# Editing a minibinder against a Lactobacillus ADP ribosyltransferase domain

A surface that mixes exposed aromatic rings with charged and polar groups asks two things of a binder: cover the rings, and avoid burying any polar group without a partner. The site examined here, on an ADP ribosyltransferase domain-containing protein from Lactobacillus, posed that problem for a 65-residue helical minibinder. All structures and outcomes below came from computational prediction, with no experiment to confirm them.

Target sequence: MAISKYTSSDSYKINAALRHGEELDDDMKNLQYYLDSALTKLPKYDGDKPLQRDYFFTPDGAMEFMQQFTDGDEFMDKAYISSSKGHYGEGTEQVHVTIVKSETGRDISKYNSDEKEVLFARNTKFRVSNIKLGDDDIWYMDWSEIVE

Starting binder: MSLLEEYIIALKDGDATPKMFIYVAENMPPDTEENRELKRYAYRFVAKLPGPYAEKAKKYLEENE

The two are predicted to dock like this:
């Protein structure tokens, strides 16, 4: 099952290839094809709570990562974006994203042992706002999905 | 592509888990300056974790800065 394969810890491979424009091998081509199809069929996340996305960096790595974001501007990730209905970084994250508006995020929680995951398809766009470095040295920002 | 190379890309993309930082820190050979810098980068993250890996990471960084 494509969703189960994505959630099994192989996600970094396909996402790296997508972000960096690398050719997918046959297994990753199949994963992309069936994952894109499955995501159009799964229920959209329609809960009231914002979704959470944590990134794990060093402080210097996070500062470099944050250079791509400008308050008020659009961001598009070429890869799939995993998010959670709950908090999961436990203070070890260096960037904490709150996805305040989800339009197309698909609830895949029944395929994940934590039962909290919502997955966004490739090339999802967000408007970025409220970028700040917290007193805890964690970067915070909000993403609001844009549907064209 | 080796597992180390895959993990380095994930670390830079922000897709790495804490365990992947530990793997890179522990398994990156210190044979080139580039590899030593990558090993230090991974240990800087590991030093922030709870548990015994953090003390090992801090010692490594003190000795290899």
């Amino acid at each position: 099952m494509a969703i189960s394969k994505y959630t099994s810890s192989d996600s970094y491979k396909i996402n790296a290839a997508l972000r960096h424009g690398e050719e997918l091998d046959d297994d990753m081509k199949n994963l992309q094809y069936y994952l894109d199809s499955a995501l159009t069929k799964l229920p959209k996340y329609d809960g009231d709570k914002p979704l959470q996305r944590d990134y794990f960096f060093t402080p210097d790595g996070a500062m470099e990562f944050m250079q791509q974001f400008t308050d008020g501007d659009e961001f598009m990730d070429k890869a799939y974006i995993s998010s959670s209905k709950g908090h999961y970084g436990e203070g070890t994250e260096q960037v904490h994203v709150t996805i305040v508006k989800s339009e197309t995020g698909r609830d895949i929680s029944k395929y994940n042992s934590d039962e909290k995951e919502v997955l966004f398809a490739r090339n999802t766009k967000f408007r970025v706002s409220n970028i700040k470095l917290g007193d805890d040295d964690i970067w915070y920002m909000d993403w609001s999905e844009i549907v064209e | 592509m080796s597992l180390l190379e895959e993990y380095i890309i994930a670390l830079k993309d922000g897709d790495a888990t804490p365990k992947m930082f530990i793997y890179v820190a522990e398994n990156m050979p210190p044979d080139t300056e580039e590899n030593r810098e990558l090993k230090r980068y991974a240990y800087r993250f590991v030093a922030k974790l709870p548990g015994p890996y953090a003390e090992k990471a801090k010692k490594y960084l003190e000795e290899n800065e």

Initially, the binder's Y7, A10 and M20 packed against target Y12, while its P18, F21 and F45 met target F56. Binder D15 formed salt bridges with target R19 and R53, and binder Y41 rested on target T58 and G61. Each variant was built on, and compared with, the best design so far, called the reference.

## D13->L and R44->K

With D13->L and R44->K, predicted affinity fell sharply. Binder D13 had hydrogen bonded to target H20, which leucine's side chain cannot do, while binder R44 had only grazed target T58. The variant could not be placed confidently on the target, leaving the cause uncertain.

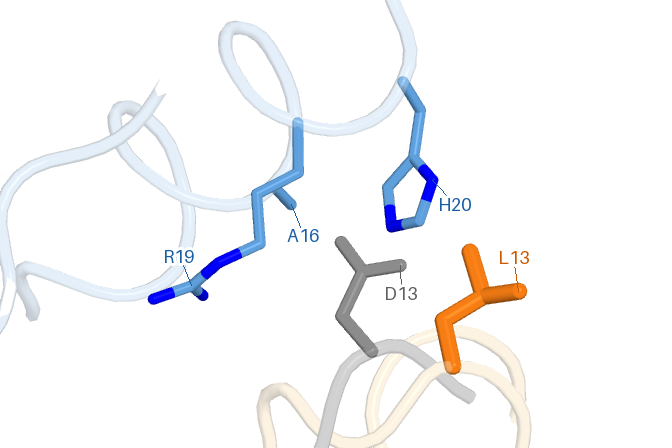
D13->L near target A16, R19 and H20, with the old side chain gray, the new one orange and target residues blue. Dashes in these pictures mark polar contacts in a single prediction; the text follows the consensus of the predictions, so the two can differ.

## E6->Y

The single change E6->Y scored below the reference. In the binder's first helix, a hydrogen bond to target Y12 gave way to packing on target Y12 and K13. Contacts appeared elsewhere, but binder A10 left target Y12 and binder P18 left target F56, suggesting that the bulky ring disturbed the fit.

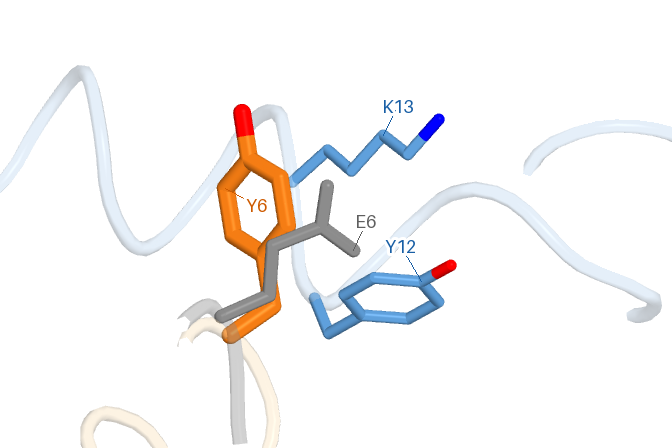
E6->Y beside target Y12 and K13.

## D15->W and F21->D

Predicted binding was far weaker with D15->W and F21->D, and no reliable pose emerged. The binder gave up the acid that paired with target R19 and R53, and put a charge where a ring had covered target F56. Either could have been costly.

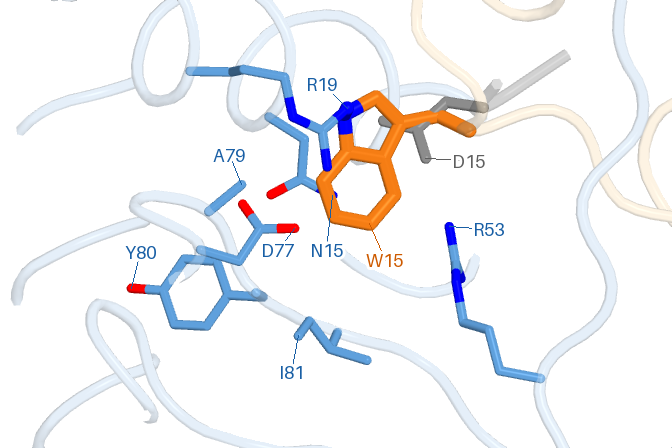
D15->W among target N15, R19, R53, D77, A79, Y80 and I81.

## D15->E and A16->G

Two changes in the loop after the first helix, D15->E and A16->G, raised predicted affinity greatly. Binder E15 kept the salt bridge to target R19, lost the one to R53, packed on target Y12 and N15, and hydrogen bonded to N15. Binder G16, like the alanine, hardly reached target F56.

Nearby, the backbone of binder G14 bonded to target R53, and binder L11 made a backbone-to-backbone hydrogen bond with target T58. The longer acid and more flexible glycine may have let the loop settle, though their contributions could not be separated. This variant became the reference.

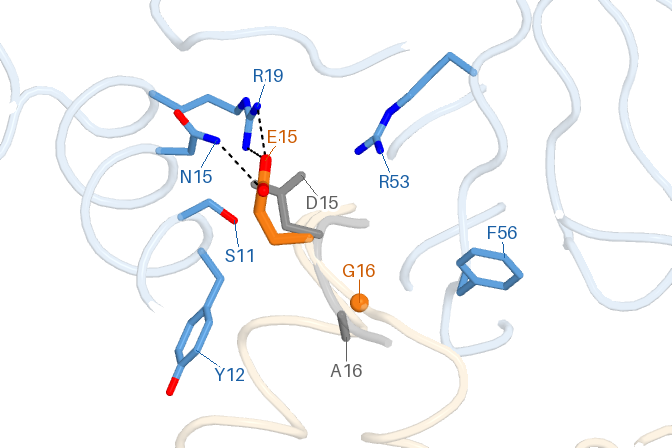
D15->E and A16->G with target S11, Y12, N15, R19, R53 and F56.

## L11->F and L38->H

Together, L11->F and L38->H were expected to reduce affinity. Binder F11 retained the backbone bond to target T58 and packed on target F56, F57 and T58, while binder H38 lost leucine's faint touch on T58. However, the binder loop's hydrogen bonds to target R53 and N15 disappeared, perhaps outweighing the added packing.

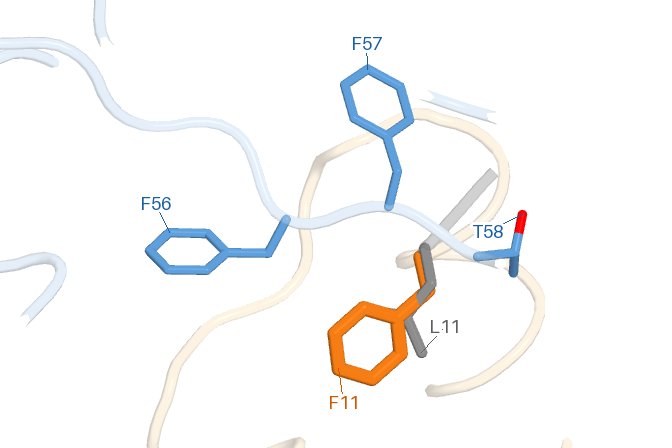
L11->F against target F56, F57 and T58.

## Y7->L, E15->G, D31->Y and Y41->K

The combination of Y7->L, E15->G, D31->Y and Y41->K scored far below the reference, without a trustworthy pose. It removed the binder's ring on target Y12, its acid at target R19, and the tyrosine that now bonded to target F57's backbone and packed on T58 and P59. Binder D31 had made no lasting contact. No single loss could be blamed.

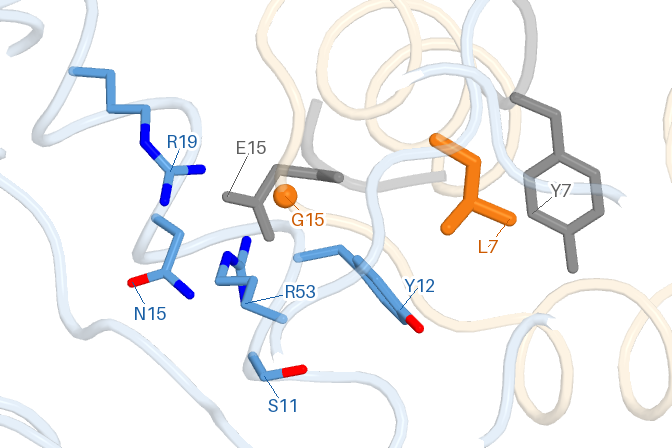
E15->G and Y7->L with target S11, Y12, N15, R19 and R53.

## A10->V, P18->E, Y41->K and K48->R

Predicted affinity dropped steeply with A10->V, P18->E, Y41->K and K48->R. Binder V10 still met target Y12, and binder R48 remained peripheral. But binder E18 lost proline's packing on target F56, and binder K41 kept target T58 while losing F57 and P59. Charged side chains probably suited this largely nonpolar patch poorly.

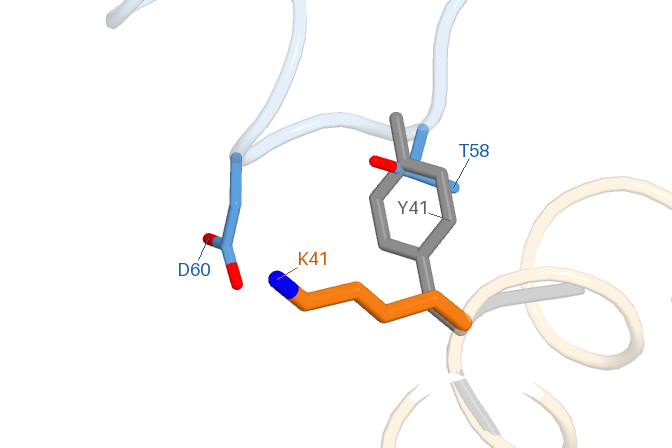
Y41->K near target T58 and D60, with the old binder laid onto the new pose.

## F21->L

On its own, F21->L made predicted binding much weaker. This residue in the binder's second helix had packed on target F56 and F57, and the leucine variant had no dependable pose. Since leucine is also hydrophobic, the site seemed to need phenylalanine's size and flat shape as well.

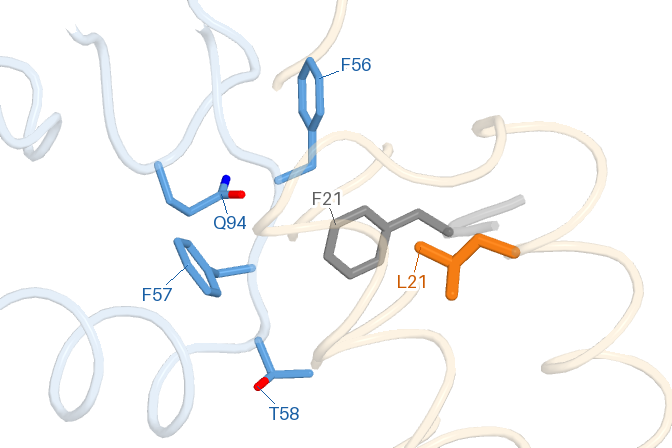
F21->L near target F56, F57, T58 and Q94, with the variant laid onto the earlier design's pose.

## L11->E, G16->T, F21->L and Y41->H

A variant carrying L11->E, G16->T, F21->L and Y41->H scored well below the reference, by a large margin. Binder E11, T16 and H41 hydrogen bonded to the backbones of target T58, F56 and F57, respectively, but binder L21 reached only F56. Those polar contacts apparently could not offset a change that had already been damaging alone.

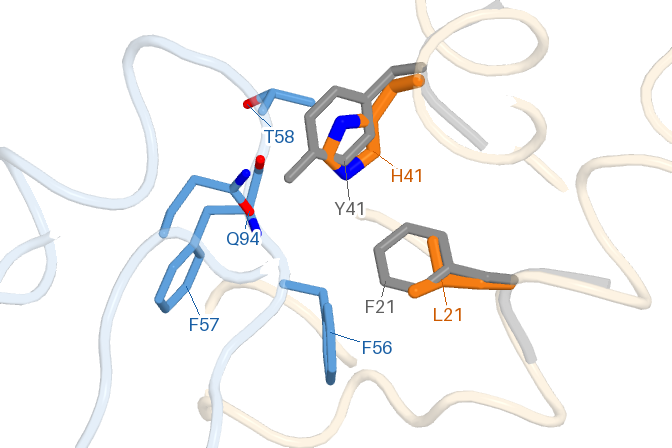
Y41->H and F21->L near target F56, F57, T58 and Q94, with the old binder laid onto the new pose.

## F21->A and Y41->S

F21->A with Y41->S brought a large fall in predicted affinity, and the binder's placement became uncertain. Small side chains replaced rings that had covered the target from F56 to P59, presumably leaving that stretch too little to pack against.

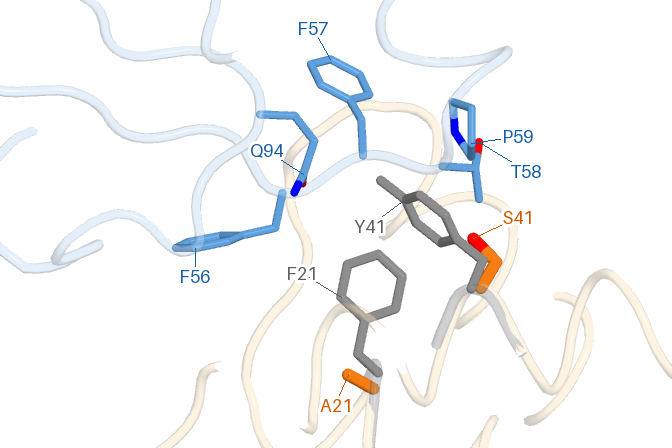
Y41->S and F21->A near target F56, F57, T58, P59 and Q94, with the variant laid onto the earlier design's pose.

## A10->L, E15->N, M20->F and L38->I

Combining A10->L, E15->N, M20->F and L38->I was expected to reduce affinity severely. Binder A10 and M20 had packed on target Y12, so larger replacements may have crowded it, and asparagine could not keep the salt bridge to target R19. Binder L38 had only brushed target T58. No confident pose was available to check these ideas.

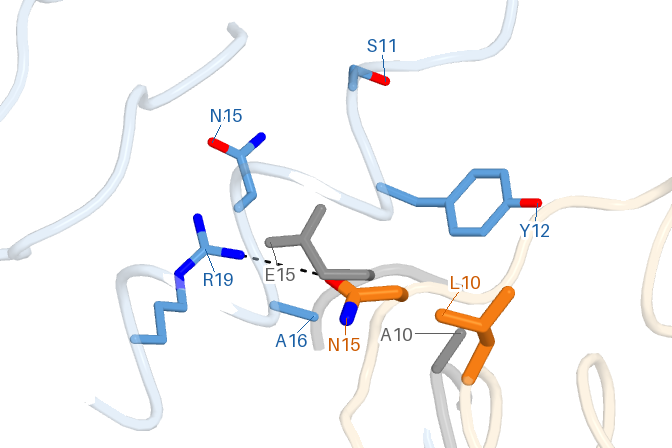
E15->N and A10->L with target S11, Y12, N15, A16 and R19.

## F45->V

Predicted affinity rose with F45->V. In the binder's third helix, phenylalanine had packed on target F56 and T92, whereas valine touched only T92. Meanwhile, binder L11 gained target F56, binder L49 reached target T92, and binder K48 bonded to target G91's backbone. The smaller side chain plausibly let its neighbors seat better, and this became the reference.

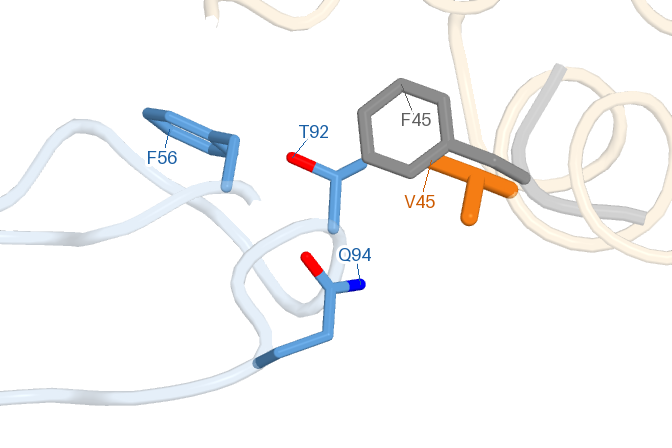
F45->V beside target F56, T92 and Q94.

## Y7->V, A10->F, L11->W and D13->H

With Y7->V, A10->F, L11->W and D13->H in the first helix, predicted binding was far weaker. Binder V7 made no steady contact, while F10 and H13 packed on target Y12, the latter giving up a bond to target H20. Binder W11 reached target F57 and T58 but lost F56 and the backbone bond to T58. The added bulk may have displaced the helix.

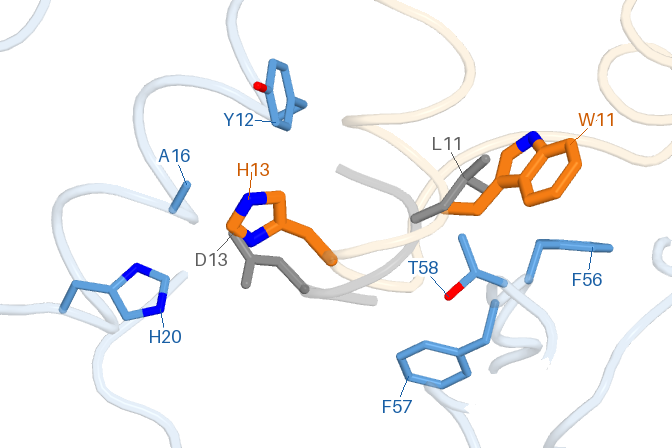
L11->W and D13->H with target Y12, A16, H20, F56, F57 and T58.

## Y53->E

Y53->E left predicted affinity essentially unchanged. Neither side chain at this position in the binder's fourth helix made steady target contact, which likely explains the indifference. The reference kept its tyrosine.

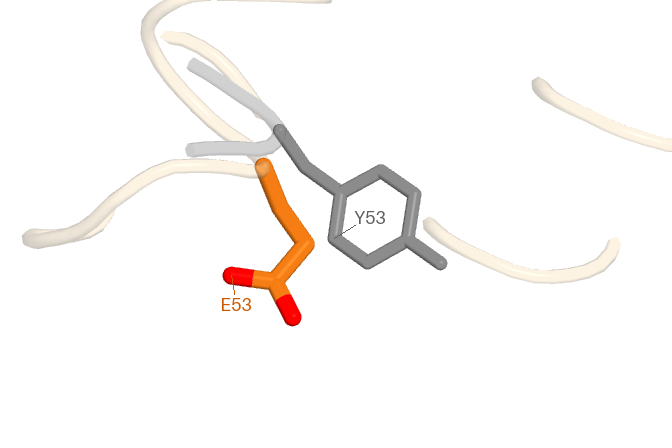
Y53->E, with no target residue close enough to be drawn.

## Y7->F and P18->G

The pair Y7->F and P18->G scored far below the reference. Binder F7 packed on target Y12, which tyrosine had by then only skimmed, but binder G18 lost target F56 and binder F21 lost target F57. Removing proline's rigid ring may have loosened the second helix.

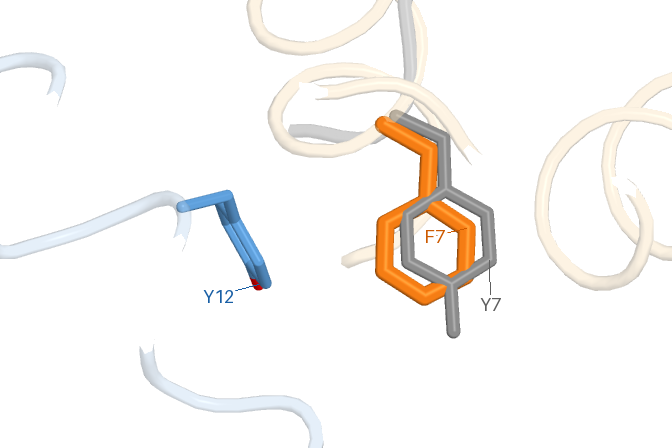
Y7->F beside target Y12.

## Y7->F, L11->S, T17->D and F21->Y

Predicted affinity fell a long way with Y7->F, L11->S, T17->D and F21->Y. Binder F7 made no lasting contact, and D17, like threonine, grazed target F56. Binder S11 kept its backbone bond but traded target F56 for F57. Binder Y21 exchanged packing on target F57 for hydrogen bonds to its backbone and to target Q94. Added polarity seemed a poor substitute for packing here.

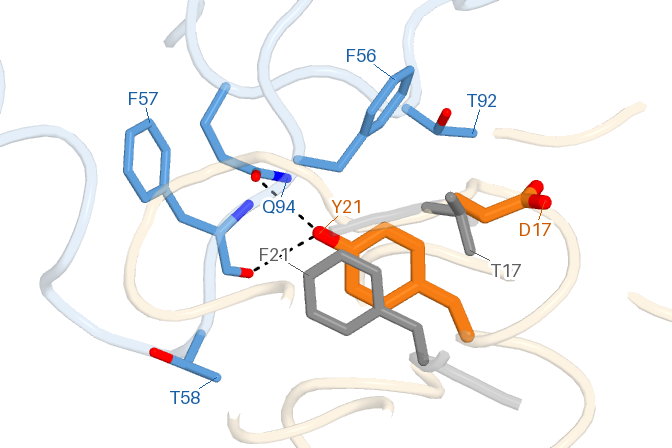
F21->Y and T17->D with target F56, F57, T58, T92 and Q94.

## P18->A and Y41->F

Pairing P18->A with Y41->F was expected to reduce affinity greatly. The pose shifted: neither new residue held a steady contact, and binder F21 left target F57. Losing proline's packing on target F56, tyrosine's bond to the F57 backbone, or both could have caused the move.

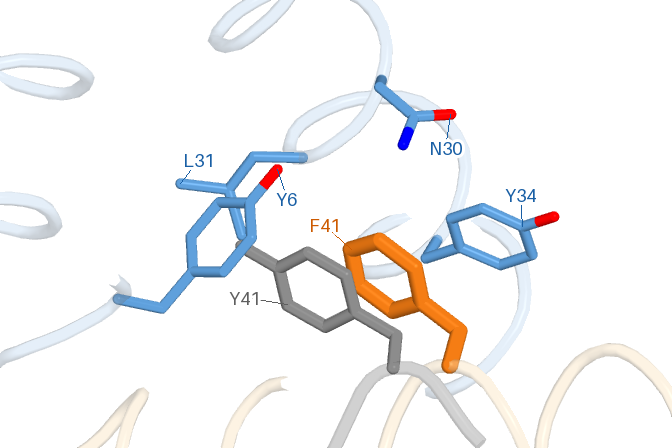
Y41->F near target Y6, N30, L31 and Y34, with the old binder laid onto the new pose.

## E15->K and F21->M

Predicted binding weakened drastically with E15->K and F21->M, and no credible pose remained. Lysine put a positive charge where the binder had paired with target R19, while methionine removed the ring against target F56 and F57. Both were plausible causes.

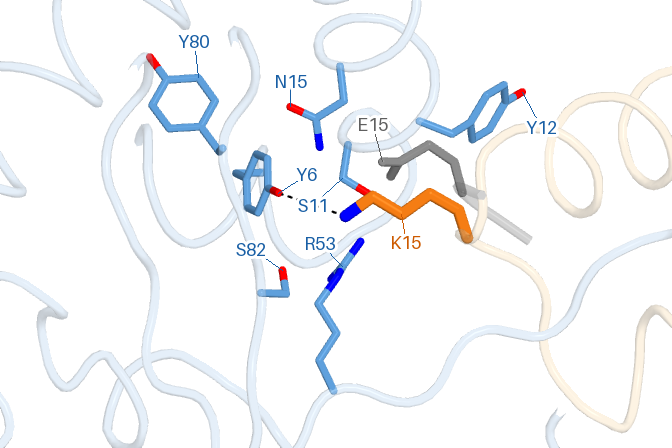
E15->K among target Y6, S11, Y12, N15, R53, Y80 and S82.

## Y7->H, M20->D, Y41->F and A47->K

The variant with Y7->H, M20->D, Y41->F and A47->K scored above the reference and replaced it. Binder H7, D20 and K47 made no steady contact, so methionine's packing on target Y12 was gone. Binder F41 lost the bond to target F57's backbone and packed on target P59 and Q94, while binder L11 gained target F57 and binder L38 gained target T58.

Improved packing may have helped, but no change was isolated. F41 was evidently acceptable here, hinting that P18->A contributed to the earlier shift.

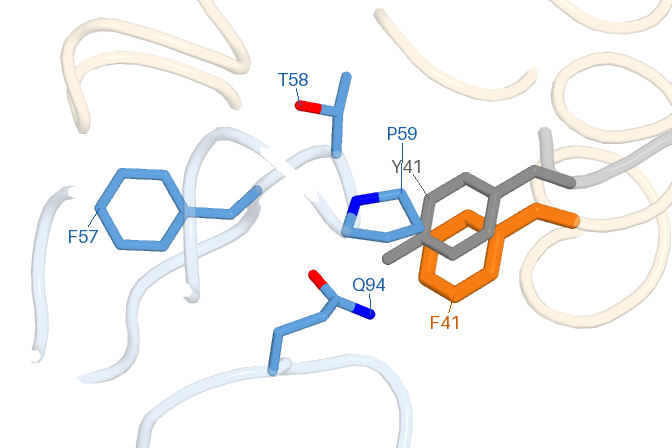
Y41->F with target F57, T58, P59 and Q94.

## What this target wants

That last variant was the best overall, with a confidently modelled interface and far stronger predicted binding than the start. It carried Y7->H, D15->E, A16->G, M20->D, Y41->F, F45->V and A47->K.

Final binder: MSLLEEHIIALKDGEGTPKDFIYVAENMPPDTEENRELKRFAYRVVKKLPGPYAEKAKKYLEENE

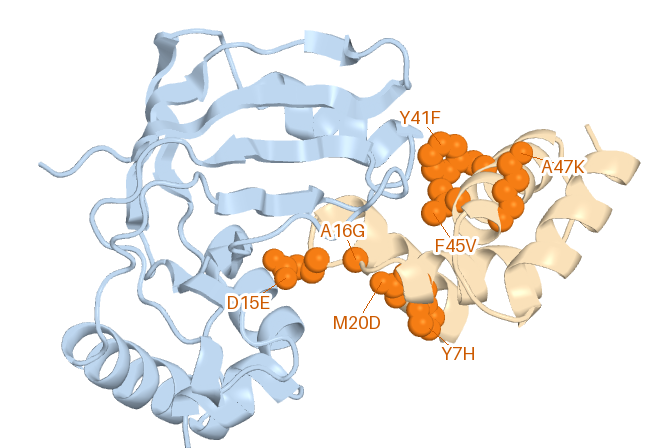
The final complex, with the target pale blue, the binder pale orange and side chains that differ from the start as orange spheres.

The predictions favored nonpolar cover for target F56 and F57, supplied by binder L11, P18 and F21, with L11 also bonding backbone to backbone with target T58. The case for F21 was clearest, since even leucine alone was costly. Along the binder's third helix, they favored phenylalanine or tyrosine at 41, near target P59, and a compact valine at 45, against target T92.

On the polar side, the favored binder loop had E15 paired with target R19, the G14 backbone bonded to target R53, and glycine at 16, while a small A10 sat against target Y12.

The predictions argued against adding bulk to the first helix's contact face, losing the acid at 15, replacing P18, or putting small or charged residues at 21 and 41, although most of that evidence came from combined changes. Extra contacts were not enough in themselves: the predictions favored side chains that left their neighbors room to pack.